# Editing a minibinder against a Sphingobacterium iron-sulfur protein

The target is a 2Fe-2S iron-sulfur cluster-binding protein from Sphingobacterium, possibly a single domain of it. All structures and binding effects here are computed estimates that only experiments could confirm.

Target sequence: MELINYKKVNIEVIDRDGSQKKNTIEINTEDNLMEVLKKSNYDMRATCGGMGLCADCHCEILSGFNNFPALTDQECETLDTLPMIFPKSRLACQIRTGIYLSNIKIRLINLL

Starting binder sequence: DKKEKKIIELLRSFPKRFYIMLVRAYIKFKALLKKNGLSLEDFDDPKFIEIIDELVEQMDSRYGLYFLRFIQKIKEIIKQ

Here is the predicted structure of the unmutated complex.
């Protein structure tokens, strides 16, 4: 029995209105961060269905950025189409859930 | 030396409009690493990460995005 399986972690989210909440999220291999945020009742959209071709799930990683899965060139190109981005901008749909999300802080950016 | 050539070749994977910025940032980054007794192999050192964050903070956000991507690619070369 592997009780070290961290199925749930806490993440801190600053919503687009500036409100800040700590959220308990479930880590699994089937969900990306966008889907987890939708399950936590955040308004997350994906015009491209989570393929990383649109920026509806744009967020900024405020802590723990270096532990996240690496960006791809495609994600950079998609982010580069946006009028406002941050150096640590990510597309939530391109971030698989994992233990590196434990106690991170993120900020949700524009709905388009 | 061999890894340095690979690092310079990484520029071809980026839009040409970022070449001058990436080269300048890389030179400045290496100088800051040396000043702190670090090299590119020290990518897990907290000071390495701090230097990157300091540089990015001074950049236009779009430049910062591509500089961080450049650093990620450099780390992959160093790990080999």
């Amino acid at each position: 029995m592997e009780l070290i399986n961290y199925k749930k972690v806490n993440i801190e989210v600053i919503d687009r209105d500036g409100s800040q909440k700590k959220n308990t999220i479930e880590i699994n291999t089937e969900d990306n961060l966008m889907e987890v945020l939708k399950k936590s009742n955040y308004d997350m959209r994906a015009t491209c269905g989570g393929m990383g071709l649109c920026a509806d799930c744009h967020c900024e990683i405020l802590s723990g950025f270096n532990n996240f899965p690496a960006l791809t060139d495609q994600e950079c190109e998609t982010l580069d189409t946006l009028p406002m981005i941050f150096p640590k901008s990510r597309l939530a749909c391109q971030i698989r859930t994992g233990i590196y999300l434990s106690n991170i802080k993120i900020r949700l950016i524009n709905l388009l | 030396d061999k890894k340095e050539k690979k690092i310079i070749e990484l520029l071809r994977s980026f839009p040409k409009r970022f070449y001058i910025m990436l080269v300048r940032a890389y030179i400045k980054f290496k100088a800051l690493l040396k000043k702190n007794g670090l090299s590119l192999e020290d990518f897990d050192d907290p000071k390495f990460i701090e230097i990157i964050d300091e540089l990015v903070e001074q950049m236009d956000s779009r430049y910062g995005l591509y500089f961080l991507r450049f650093i990620q690619k450099i780390k992959e070369i160093i790990k080999q």

The starting design is a helical minibinder of 80 residues that meets the target mainly through its fourth helix. Along that helix, binder Ser61, Leu65 and Leu68 lie against the target loop around Ile85 and Pro87. Binder Arg62, Tyr66, Arg69 and Lys73 face the target helix bearing Asp73, Cys76 and Asp80. From other helices, binder Arg17 pairs with target Asp80, and binder Asp53 with target Lys88.

Each variant is compared with the running best, which is initially this design.

## Lysine 16 to serine

Binder Lys16, in the second helix, has no steady contact with the target. What happens when it shrinks to serine?

Prediction: Computed binding goes up, and the edit is carried forward. Serine makes no steady contact either, so the interface does not explain the gain.

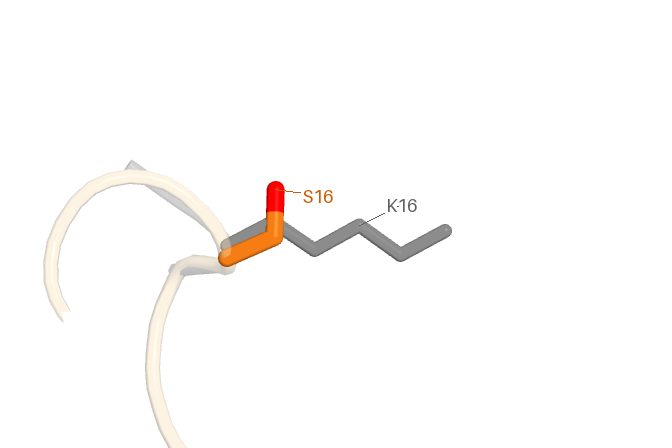
Lysine 16 to serine, with no target residue near enough to draw; close-ups show the old side chain in gray, the new one in orange and target residues in blue. Throughout, dashed lines are the polar contacts of just the one model drawn; a bond that most other predictions lack is treated as absent in the text.

## Glycine 64 to leucine

Binder Gly64, in the fourth helix, only grazes target Pro87. How does a leucine fare here?

Prediction: The modelled interaction gets much weaker, and the edit is dropped. The variant has no reliable placement on the target. A likely reason is that glycine, lacking a side chain, lets the helix approach the target loop more closely than leucine can.

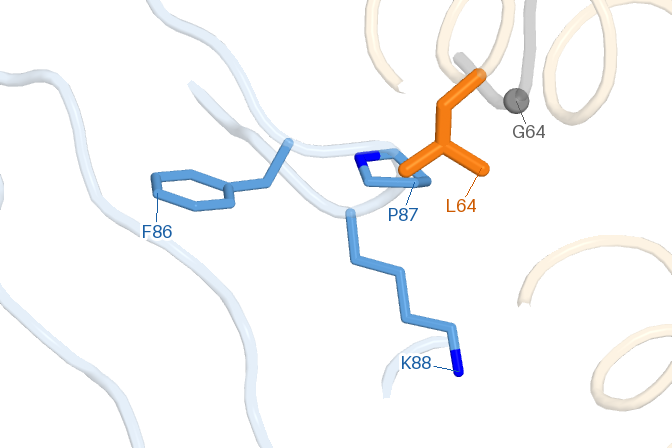
Glycine 64 to leucine, overlaid on the earlier pose, with target Phe86, Pro87 and Lys88.

## Lysine 73 to asparagine

Binder Lys73, in the fourth helix, forms a salt bridge with target Asp73. What does asparagine do in its place?

Prediction: Computed binding goes down, so lysine stays. Asparagine has no lasting contact with the target. Shorter and uncharged, it probably cannot replace lysine's attraction to the carboxylate.

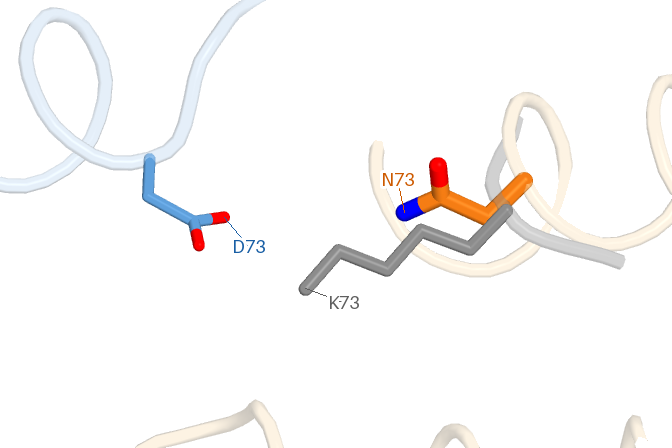
Lysine 73 to asparagine, with target Asp73.

## Arginine 69 to tyrosine

Binder Arg69, in the fourth helix, packs against target Leu71, Thr72 and Cys76. It also hydrogen-bonds to the Leu71 backbone and forms a salt bridge with Asp73. What follows from a switch to tyrosine?

Prediction: The modelled interaction gets stronger, and Tyr69 joins the running best. Tyrosine packs against target Leu71, Thr72, Asp73 and Cys76, and hydrogen-bonds to both the backbone and side chain of Asp73. Binder Gln72 also gains contact with target Leu71. The flat ring may suit this partly nonpolar surface better than a flexible, charged chain.

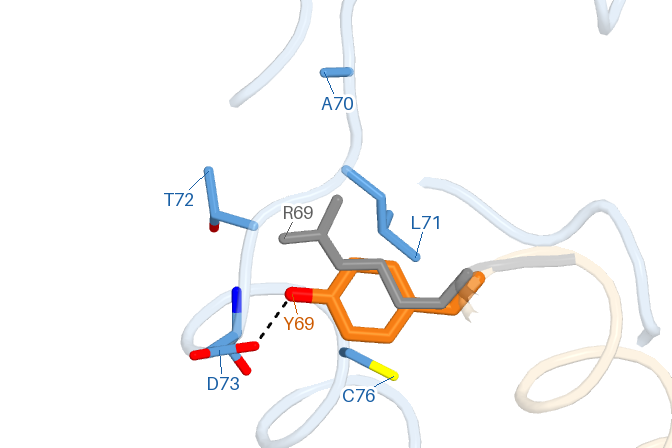
Arginine 69 to tyrosine, with target Ala70, Leu71, Thr72, Asp73 and Cys76.

## Glutamine 72 to tyrosine

Binder Gln72, a helical turn further on, now rests against target Ala70 and Leu71 and hydrogen-bonds to the Leu71 backbone. What is the effect of tyrosine here?

Prediction: Computed binding goes down sharply, and glutamine is retained. Tyrosine touches only target Ala70, losing both the packing and the hydrogen bond at Leu71. Glutamine's slender amide seems to reach the loop backbone in a way the rigid ring cannot.

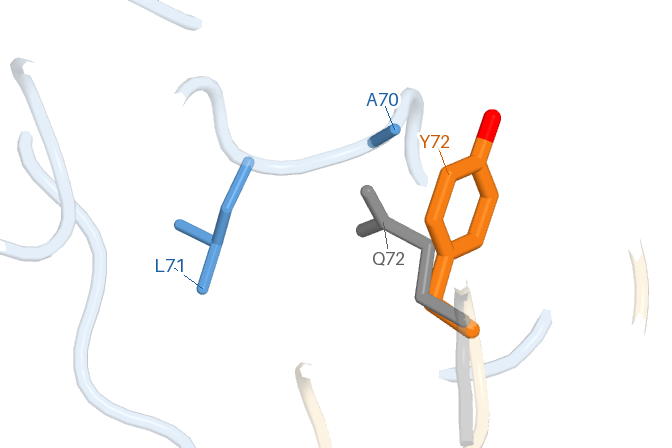
Glutamine 72 to tyrosine, with target Ala70 and Leu71.

## Leucine 65 to proline

Binder Leu65, in the fourth helix, sits against target Leu79, Ile85 and Pro87. How does the design respond to proline?

Prediction: The modelled interaction gets far weaker, so the edit is discarded. No dependable bound arrangement emerges. Proline lacks the backbone NH that helical hydrogen bonding needs, so it probably distorts the helix while also covering less of this hydrophobic patch.

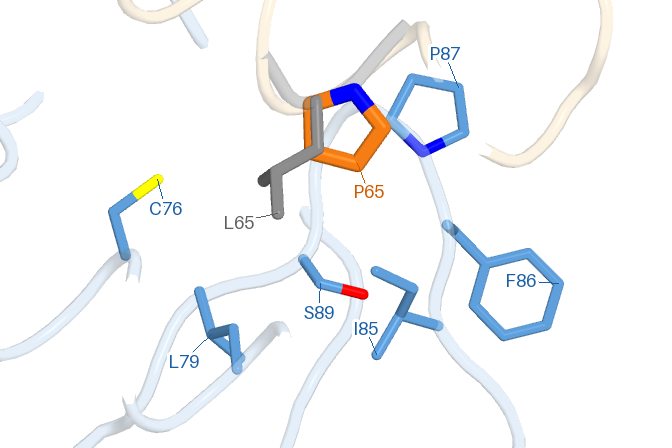
Leucine 65 to proline, overlaid on the earlier pose, with target Cys76, Leu79, Ile85, Phe86, Pro87 and Ser89.

## Serine 61 to methionine

Binder Ser61, early in the fourth helix, hydrogen-bonds to the backbone of target Ile85 and packs against Phe86 and Pro87. What does methionine change?

Prediction: Computed binding goes down, and serine remains. Methionine still touches target Phe86 and Pro87 but has no hydrogen bond to Ile85. That loss, or the extra bulk beside the loop, may account for the decline.

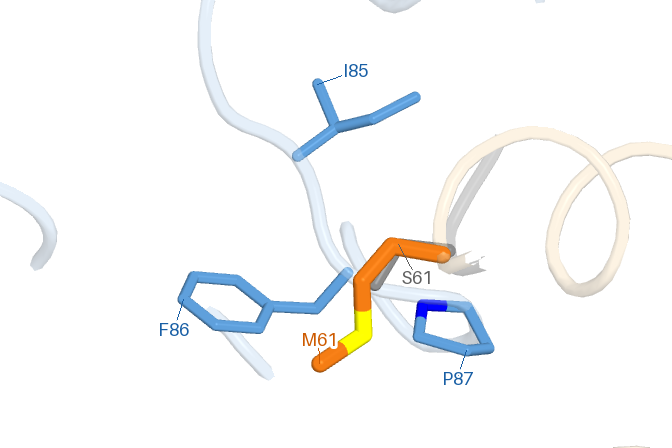
Serine 61 to methionine, with target Ile85, Phe86 and Pro87.

## Aspartate 53 to serine

Binder Asp53, in the third helix, forms a salt bridge with target Lys88. What happens with serine instead?

Prediction: The modelled interaction gets much weaker, leaving the running best unchanged. The variant's position on the target becomes uncertain. Neutral serine cannot form a salt bridge, which suggests that the charge pair helps anchor the third helix.

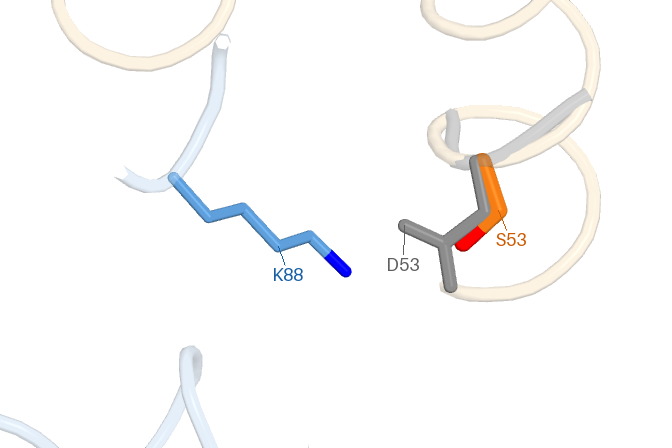
Aspartate 53 to serine, overlaid on the earlier pose, with target Lys88.

## Leucine 65 to phenylalanine

Binder Leu65 still contacts target Leu79, Ile85 and Pro87. How does phenylalanine compare?

Prediction: Computed binding goes up, and the edit is carried forward. The ring keeps those contacts and extends to target Leu71 and Cys76. Binder Arg62 gains a hydrogen bond to the backbone of target Pro83, while binder Ser61 loses its hydrogen bond and close packing. Fuller coverage of the hydrophobic patch plausibly outweighs that loss.

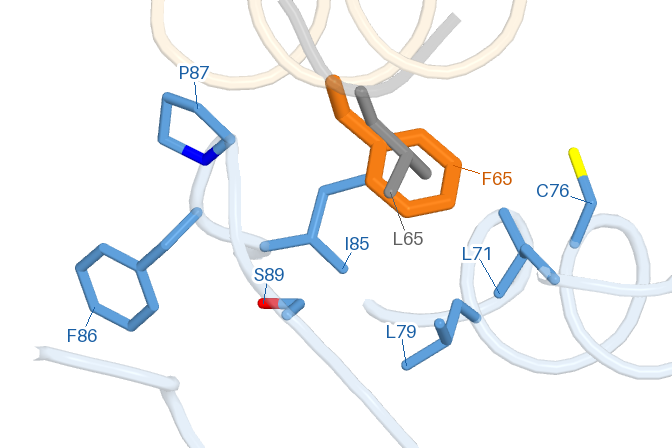
Leucine 65 to phenylalanine, with target Leu71, Cys76, Leu79, Ile85, Phe86, Pro87 and Ser89.

## Arginine 24 to lysine

Binder Arg24, in the second helix, makes no consistent contact with the target. What comes of exchanging it for lysine?

Prediction: The modelled interaction gets weaker, so arginine is kept. Lysine preserves the positive charge and likewise has no steady target contact, leaving the decline unexplained.

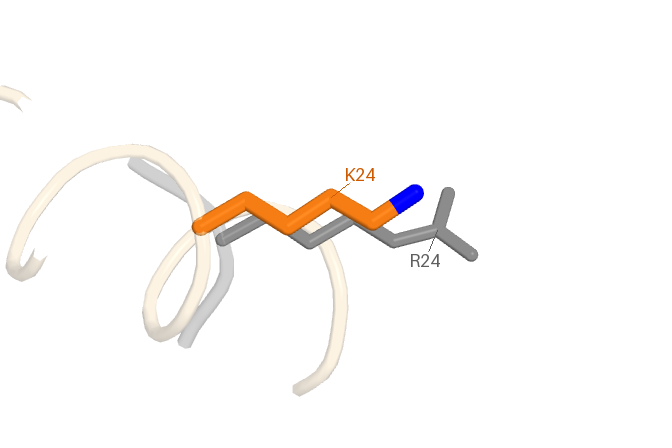
Arginine 24 to lysine, with no target residue near enough to draw.

## Serine 61 to proline

In the running best, binder Ser61 only brushes target Ile85, Phe86 and Pro87. What does proline do at this position?

Prediction: Computed binding stays about level, and the edit is not adopted. Proline brushes the same residues. With serine's hydrogen bond already gone, there may be little to lose, and compact proline is often tolerated near the start of a helix.

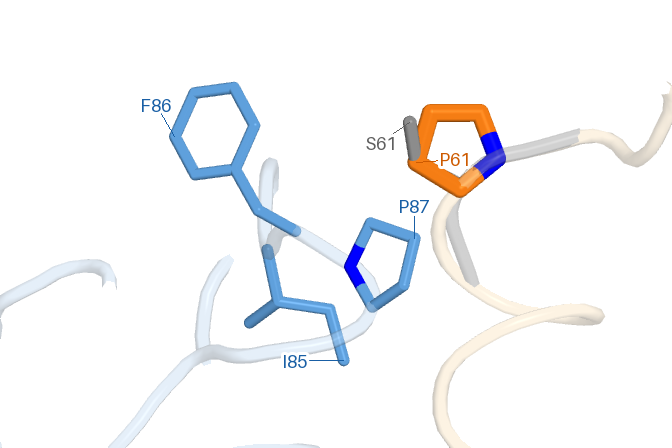
Serine 61 to proline, with target Ile85, Phe86 and Pro87.

## Phenylalanine 65 to aspartate

Binder Phe65 packs against target Leu71, Cys76, Leu79, Ile85 and Pro87. How does aspartate fare among them?

Prediction: Computed binding goes down steeply, and phenylalanine stays. The variant cannot be placed on the target with confidence. Aspartate probably forfeits the ring's packing and brings a charge into nonpolar surroundings, where shedding its water is costly.

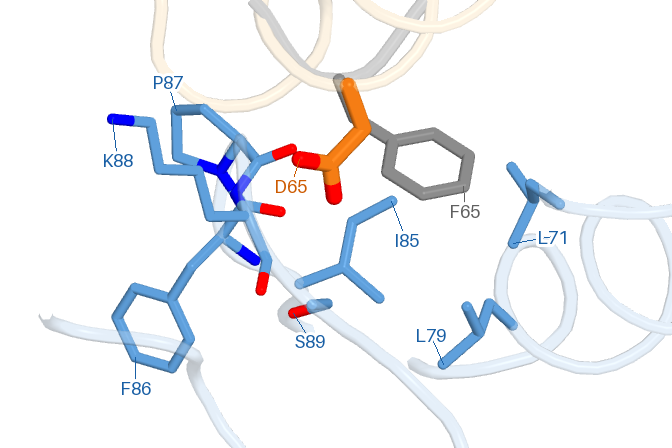
Phenylalanine 65 to aspartate, overlaid on the earlier pose, with target Leu71, Leu79, Ile85, Phe86, Pro87, Lys88 and Ser89.

## Isoleucine 78 to methionine

Binder Ile78, near the end of the fourth helix, has no regular target contact. What is the result with methionine?

Prediction: The modelled interaction is essentially unchanged, and the running best stands. Methionine also stays off the interface, where one hydrophobic side chain apparently serves as well as the other.

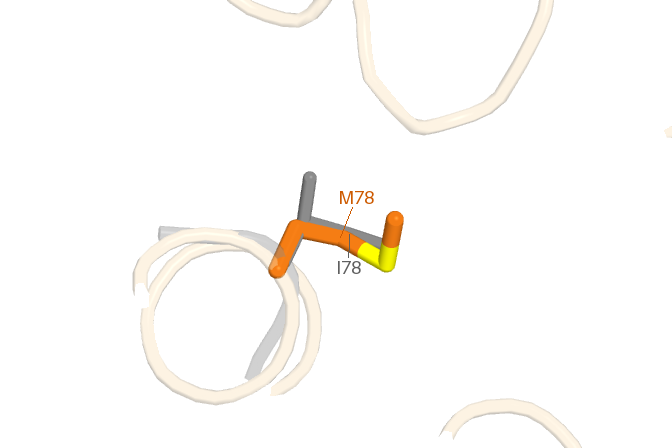
Isoleucine 78 to methionine, with no target residue near enough to draw.

## Glycine 64 to valine

Binder Gly64 still lies just within reach of target Pro87. What happens when it becomes valine?

Prediction: The modelled interaction gets far weaker, so glycine is retained. As with leucine, no trustworthy placement results. Valine is smaller, but it branches next to the backbone and probably also crowds this tight spot.

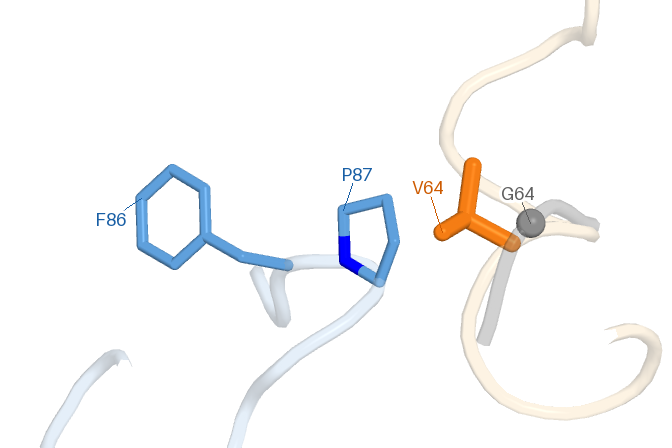
Glycine 64 to valine, overlaid on the earlier pose, with target Phe86 and Pro87.

## Isoleucine 77 to valine

Binder Ile77, late in the fourth helix, does not steadily touch the target. What does trimming it to valine do?

Prediction: Computed binding holds about steady, and isoleucine remains. Valine makes no steady contact either, so the missing carbon seems to matter little.

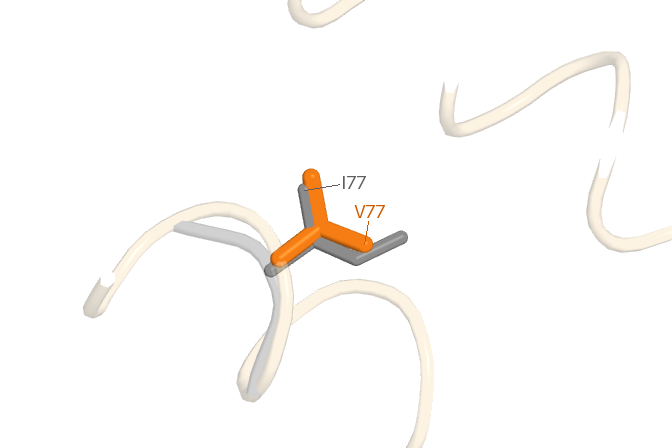
Isoleucine 77 to valine, with no target residue near enough to draw.

## Tyrosine 69 to phenylalanine

Binder Tyr69 packs against target Leu71 and Cys76 and hydrogen-bonds to the backbone and side chain of Asp73. What follows when phenylalanine removes its hydroxyl?

Prediction: The modelled interaction stays much the same, and tyrosine is kept. Phenylalanine loses the hydrogen bonds but packs against target Leu71, Thr72, Asp73 and Cys76. This suggests that the ring, more than the hydroxyl, underlies the earlier gain over arginine.

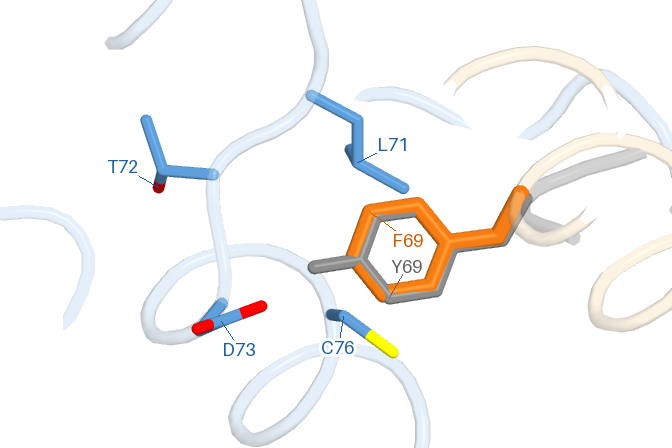
Tyrosine 69 to phenylalanine, with target Leu71, Thr72, Asp73 and Cys76.

## The final design

The best design overall combines lysine 16 to serine, arginine 69 to tyrosine and leucine 65 to phenylalanine. Its modelled interaction is far stronger than the starting design's, and its interface is predicted with confidence.

Final binder sequence: DKKEKKIIELLRSFPSRFYIMLVRAYIKFKALLKKNGLSLEDFDDPKFIEIIDELVEQMDSRYGFYFLYFIQKIKEIIKQ

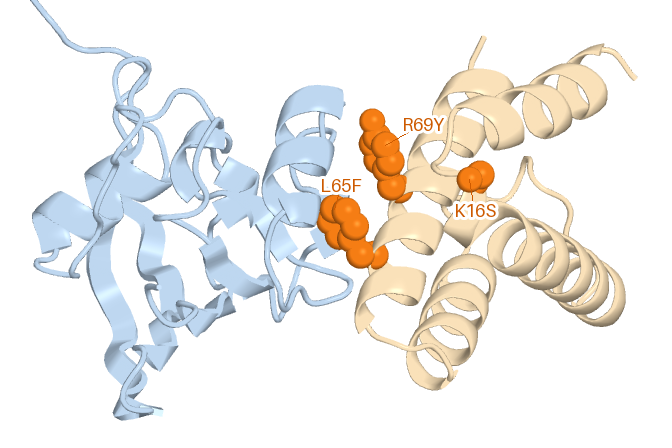
The final complex, with the target in pale blue, the binder in pale orange and the side chains that differ from the start as orange spheres.

## What this target wants from a binder

The predictions favor a helix that presents aromatic rings to the target's hydrophobic patch. Phenylalanine at binder position 65 spans target Leu71, Cys76, Leu79, Ile85 and Pro87, while tyrosine or phenylalanine at binder position 69 covers Leu71 and Cys76. Glycine is favored at binder position 64, beside target Pro87.

Around this core, they favor matched polar partners: binder Asp53 for target Lys88, binder Lys73 for target Asp73, and binder Gln72 for the target Leu71 backbone. Binder Arg17, Arg62 and Tyr66 engage target Asp80, and binder Val56 and Leu68 pack against target Pro87, though no variant tests their importance. Off the interface, binder Ser16 and Arg24 are preferred for reasons the contacts do not reveal.

On the binder, the predictions argue against proline or aspartate at position 65, leucine or valine at 64, tyrosine at 72, methionine at 61, and giving up the salt bridges at 53 and 73.